# Mutating a nanobody against Cyclase

The target is Cyclase: MTVEFERRTTLPTTPERAFDVSLDVDLHLESFKDSEESIVGGVTSGEMALGDTVTWRARHFGIWWTMTSTITEYERPHRFVDEQKKGPFKSFRHVHVFESLDDGSTLMIDSVEFAAPLGVLGRIAEKVALERYLPRLIELRNAELTRFFASPGGAA

The starting nanobody, numbered sequentially along its chain: EVQLVESGGGLVQPGRSLTLSCAASGFDVSRHRMGWYRQAPGKQRELVAAIFRDSTEYADSVKGRFTISRDNAKNSIYLQMNSLRPEDTALYYCARRGYSRGGVYYVWGQGTQVTVSS

All structures and binding outcomes here are computed predictions, with no measurements behind them.

## R33Y+F52R

Q: True or false: R33Y+F52R strengthens predicted binding.

A: False; predicted binding is essentially unchanged. In the starting design, R33 in the binder's CDR1 loop forms salt bridges with target D20 and E47. Tyrosine there makes no lasting contact, but in CDR2, where F52 rested against E47, the new arginine takes over those bridges. Moving the charge appears to be an even trade, and the starting design remains the current lead.

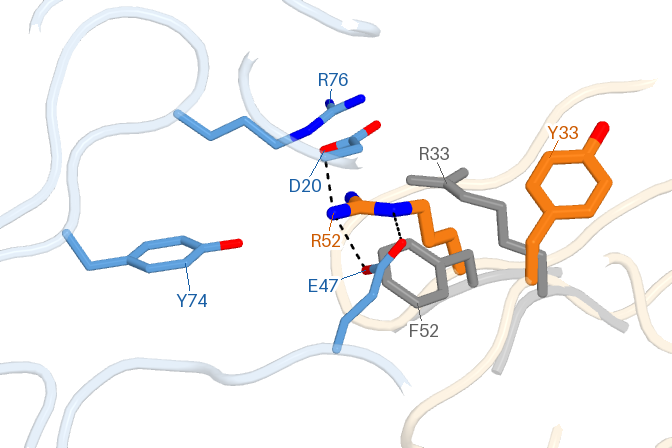
R33Y and F52R near target D20, E47 and R76, with old side chains gray, new ones orange and target residues blue. Dashes in these pictures mark polar contacts in a single prediction; the text goes by what most predictions agree on, which may be fewer bonds.

## H32K+G103Y

Q: Is H32K+G103Y predicted to be better, worse or a tie?

A: Far worse. Binder H32 in CDR1 hydrogen-bonds to target S45 and lies against G46, while G103 in CDR3 grazes target F148, S151, G153 and G154. The mutant cannot be placed reliably, so its contacts cannot show which mutation is responsible.

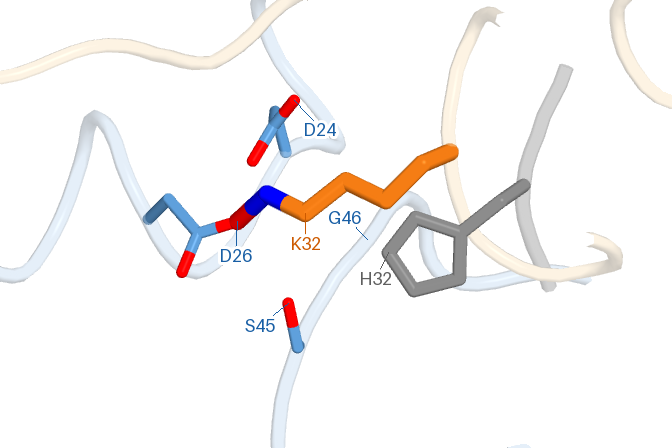
H32K beside target D24, D26, S45 and G46.

## R33Y+F52K

Q: How does R33Y+F52K compare with the current lead in predicted affinity?

A: It matches the lead closely and is not kept. Binder position 33 again gives up its salt bridges to target D20 and E47, and K52 picks them up. Either lysine or arginine seems able to supply the charge here.

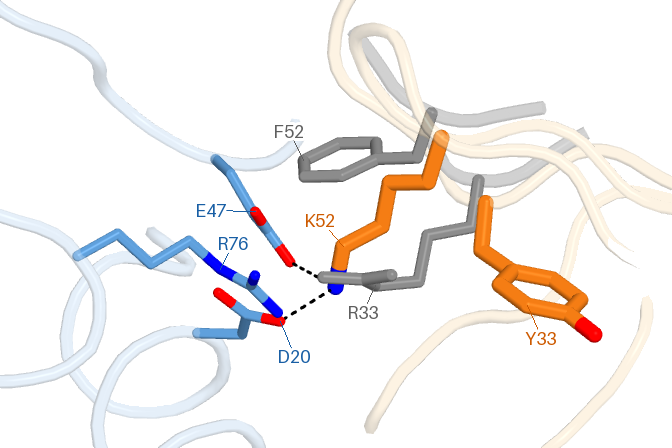
R33Y and F52K with target D20, E47 and R76.

## R33V+S100L

Q: True or false: R33V+S100L improves modelled binding.

A: False; modelled binding gets much weaker, with no dependable pose. Valine removes the charge that paired with target D20 and E47, and leucine adds bulk where CDR3's S100 skims target L27, E30 and F148. Either could be costly.

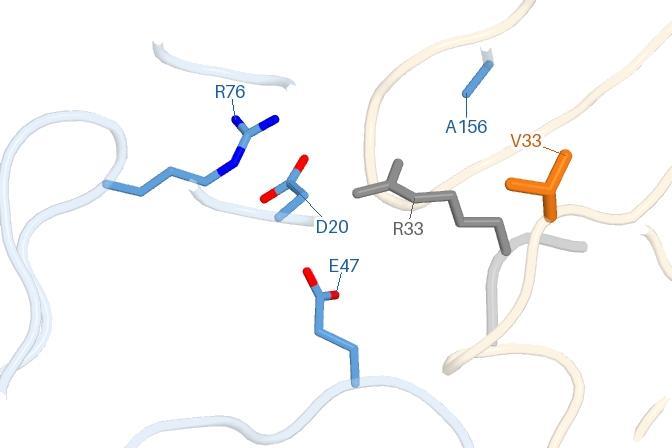
R33V near target D20, E47 and R76.

## Y99N+G103H

Q: Which tag fits the prediction for Y99N+G103H: better, worse or tie?

A: Worse, by a wide margin. The ring of binder Y99 in CDR3 lies against target V21, D24, L27 and F148. Small, polar asparagine probably covers this largely hydrophobic patch poorly, and histidine may crowd binder position 103, but there is no trustworthy pose to check.

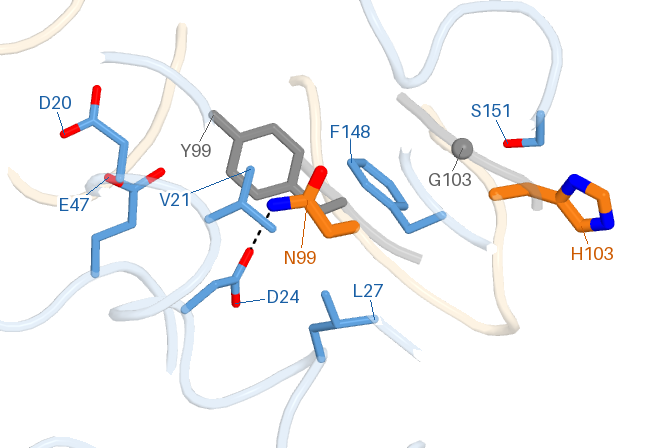
Y99N and G103H with target V21, D24, L27, F148 and S151.

## R31K+R33N

Q: How does the computed affinity of R31K+R33N compare with the current lead's?

A: It falls short. In CDR1, K31 keeps arginine's salt bridge to target D52 and backbone hydrogen bond to E47, but loses the packing against V43. Binder N33 makes no stable contact. Binder R53 takes up the bridges to target D20 and E47, apparently without making up the difference.

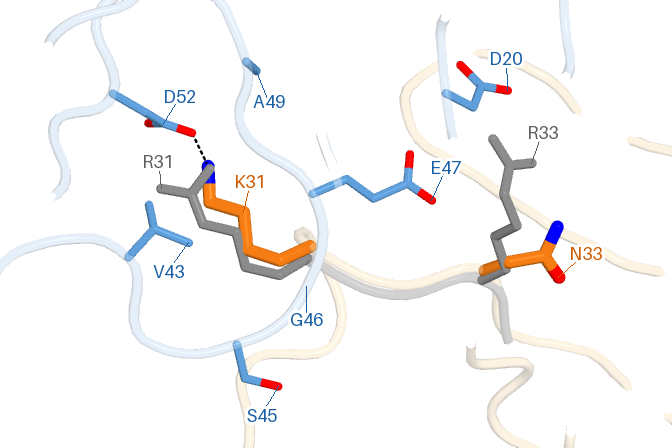
R31K and R33N with target D20, V43, E47 and D52.

## H32Y+F52R

Q: True or false: H32Y+F52R is expected to strengthen binding.

A: True, predicted binding improves, and this becomes the current lead. Binder Y32 keeps histidine's contacts with target S45 and G46, and adds hydrogen bonds to D26 and the G46 backbone. Binder R52 takes the bridges to target D20 and E47 from R33. Tyrosine's longer reach and hydroxyl plausibly help, although no mutant tests it alone.

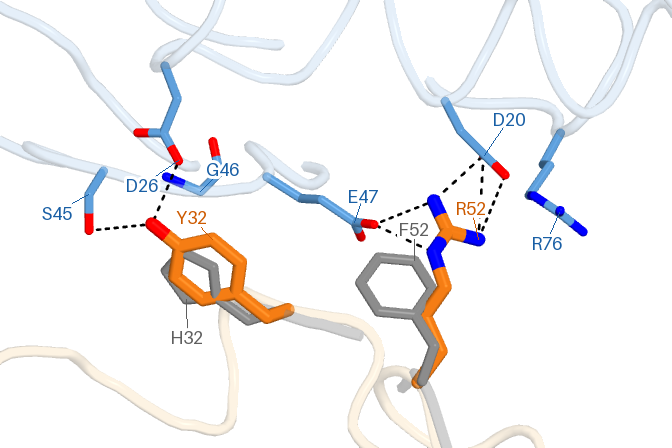
H32Y and F52R among target D20, D26, S45, G46 and E47.

## R53W+Y99L

Q: Better, worse or tie: what is predicted for R53W+Y99L?

A: Much worse, and no convincing pose emerges. In the current lead, CDR2's R53 forms a salt bridge with target E47 and a hydrogen bond with Y74. Tryptophan lacks that charge, while leucine removes the binder ring resting on target V21, D24 and F148. The effects cannot be separated.

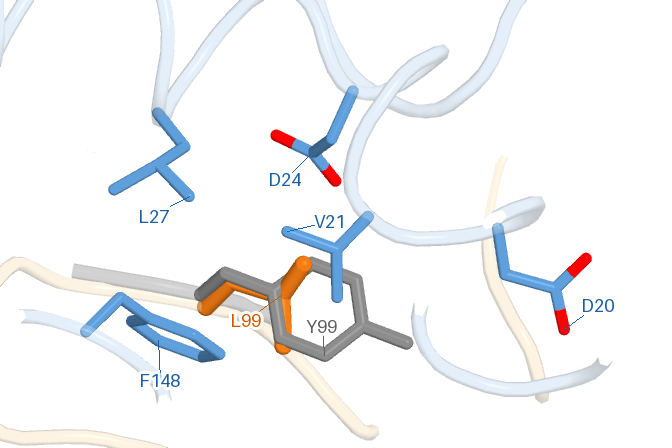
Y99L near target V21, D24, L27 and F148.

## R31Q+R52K

Q: Where does R31Q+R52K stand against the current lead in predicted affinity?

A: It falls far short, and its placement is uncertain. Neutral glutamine cannot reproduce binder R31's salt bridge to target D52. Lysine keeps the charge facing target D20 and E47 and was tolerated earlier alongside R33Y, so R31Q is the likelier cause, though unproven.

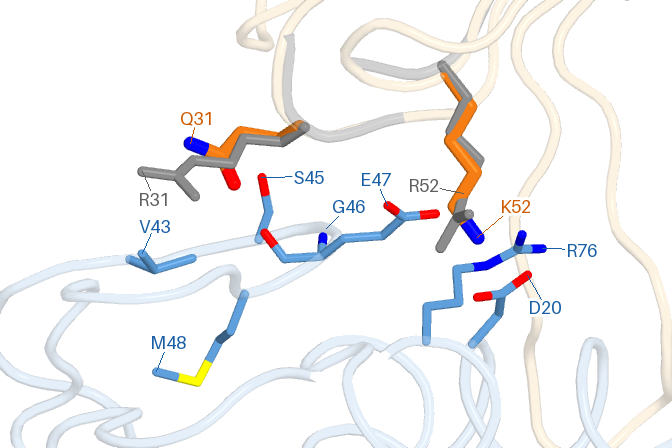
R31Q and R52K, laid onto the earlier design's pose, near target D20, V43, G46 and E47.

## R52H+Y99H

Q: True or false: R52H+Y99H tightens predicted binding.

A: True, and it becomes the current lead. Binder H52 trades arginine's salt bridges for a hydrogen bond to target E47, while neighboring R53 gains a bridge to target D20. Binder H99 retains tyrosine's packing and adds hydrogen bonds to target R17 and D24. A compact polar ring seems to suit this mixed surface, but either mutation could drive the gain.

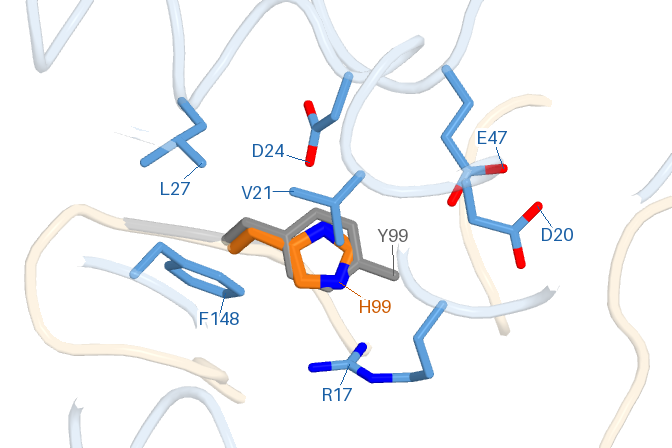
Y99H with target R17, V21, D24 and F148.

## R31M+Y32S

Q: Does R31M+Y32S come out better, worse or tied in modelled binding?

A: Far worse, without a reliable pose. Methionine has no charge to offer target D52. Serine is probably too short to span target D26, S45 and G46 as binder Y32 does. Both losses may contribute.

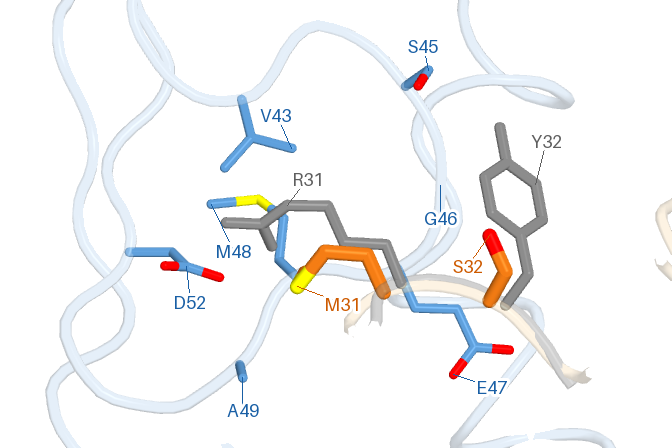
R31M and Y32S, laid onto the earlier design's pose, near target V43, S45, G46 and D52.

## G103W

Q: How does G103W compare with the current lead in expected affinity?

A: It falls far short. Like glycine, tryptophan only brushes target F148 and G153. Nearby, binder R101 loses its salt bridge to target E144 and binder V104 its backbone hydrogen bond to target G153, although binder S100 gains a hydrogen bond to target E30. This single mutation suggests that CDR3 depends on glycine's small size or flexibility, consistent with the earlier tyrosine and histidine mutants.

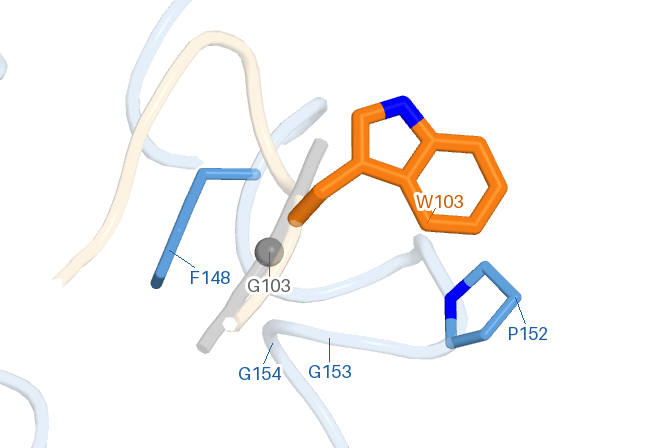
G103W beside target F148, P152, G153 and G154.

## R31V+G103I

Q: True or false: R31V+G103I strengthens computed binding.

A: False; computed binding is much weaker, and the pose is unresolved. Valine cannot bridge to target D52 as arginine does, and branched isoleucine may strain the binder loop passing target G153 and G154. Neither can be singled out.

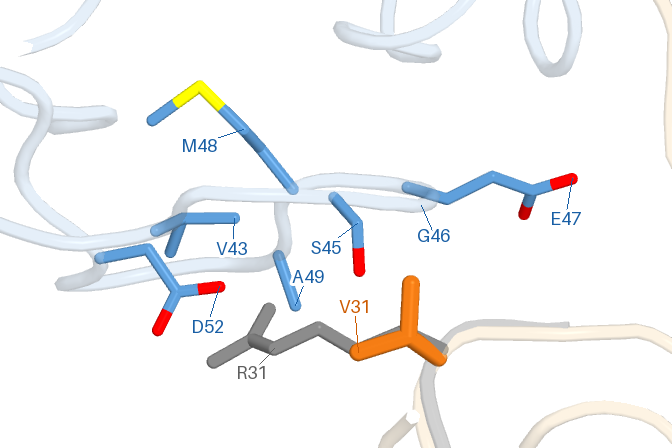
R31V, laid onto the earlier design's pose, near target V43, E47 and D52.

## S100G

Q: Should the prediction for S100G be tagged better, worse or tie?

A: Tie, so the current lead keeps S100. Serine and glycine both make only glancing contact with target L27, E30 and F148, suggesting that this side chain contributes little. Binder R53 loses a hydrogen bond to the target's M48 backbone at no evident cost.

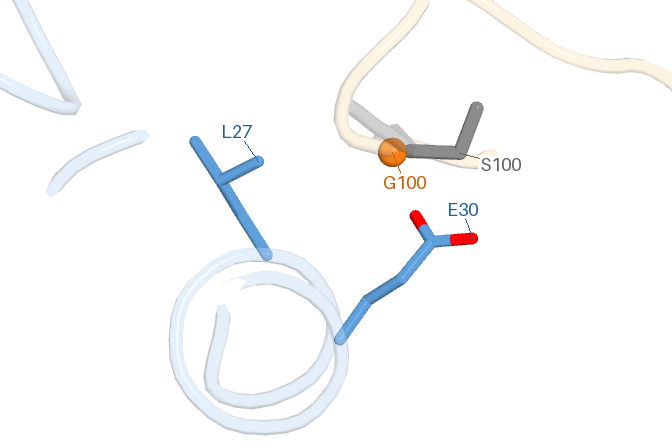
S100G near target L27 and E30.

## G98S

Q: How does G98S fare against the current lead in predicted affinity?

A: It outperforms the lead and is kept. Neither residue at this CDR3 position touches the target consistently. Binder V104 shifts its backbone hydrogen bond from target G153 to P152, and binder H99 loses its packing against target V21. The loop may settle differently, but the contacts do not explain the gain.

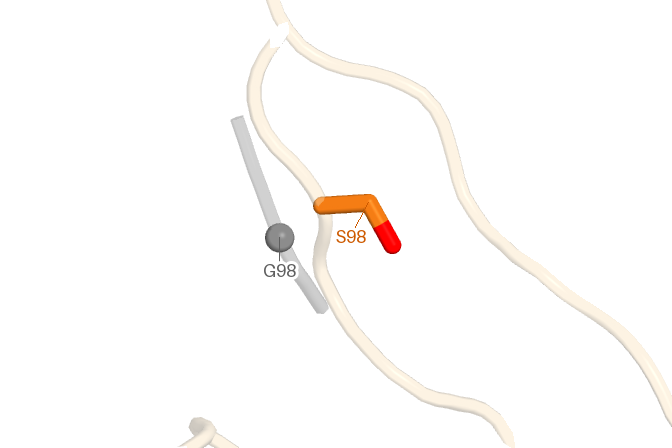
G98S, with no target residue close enough to draw.

## H32Y+F52H+G98S+Y99H

The best design overall carries these mutations: EVQLVESGGGLVQPGRSLTLSCAASGFDVSRYRMGWYRQAPGKQRELVAAIHRDSTEYADSVKGRFTISRDNAKNSIYLQMNSLRPEDTALYYCARRSHSRGGVYYVWGQGTQVTVSS

It is predicted to bind far better than the starting nanobody, and its interface is modelled with confidence.

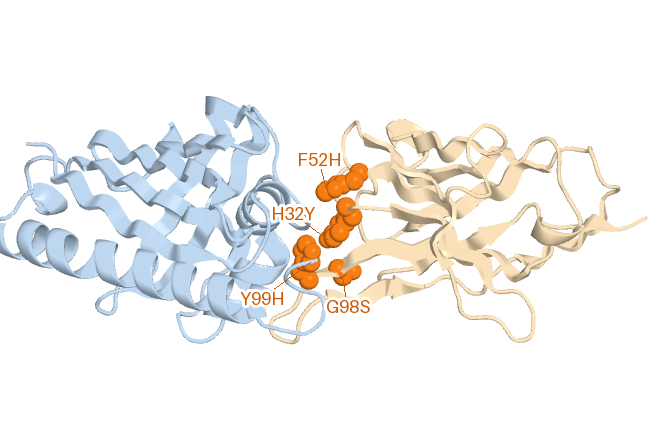
The final complex, with the target pale blue, the binder pale orange and side chains that differ from the start as orange spheres.

## What Cyclase wants from a binder

In CDR1, the predictions favor arginine at 31, pairing with target D52 and lying against V43, and tyrosine at 32, hydrogen-bonding to target D26, S45 and G46. They also favor a positive charge facing target D20 and E47. Its source can vary: the final binder uses R53, with polar H52 alongside.

In CDR3, they favor a polar ring at 99 that reaches target R17 and D24 while resting on F148. Binder R101 pairs with target E144, and V104's backbone meets target P152. Small residues suit the positions between: serine at 98, serine or glycine at 100, and glycine at 103.

The clearest thing to avoid is bulk at binder position 103. Mutants that replace R31, put lysine or serine at 32, or remove the ring at 99 or the charge at 53 are also predicted to bind more weakly, though each of those mutations comes paired with another.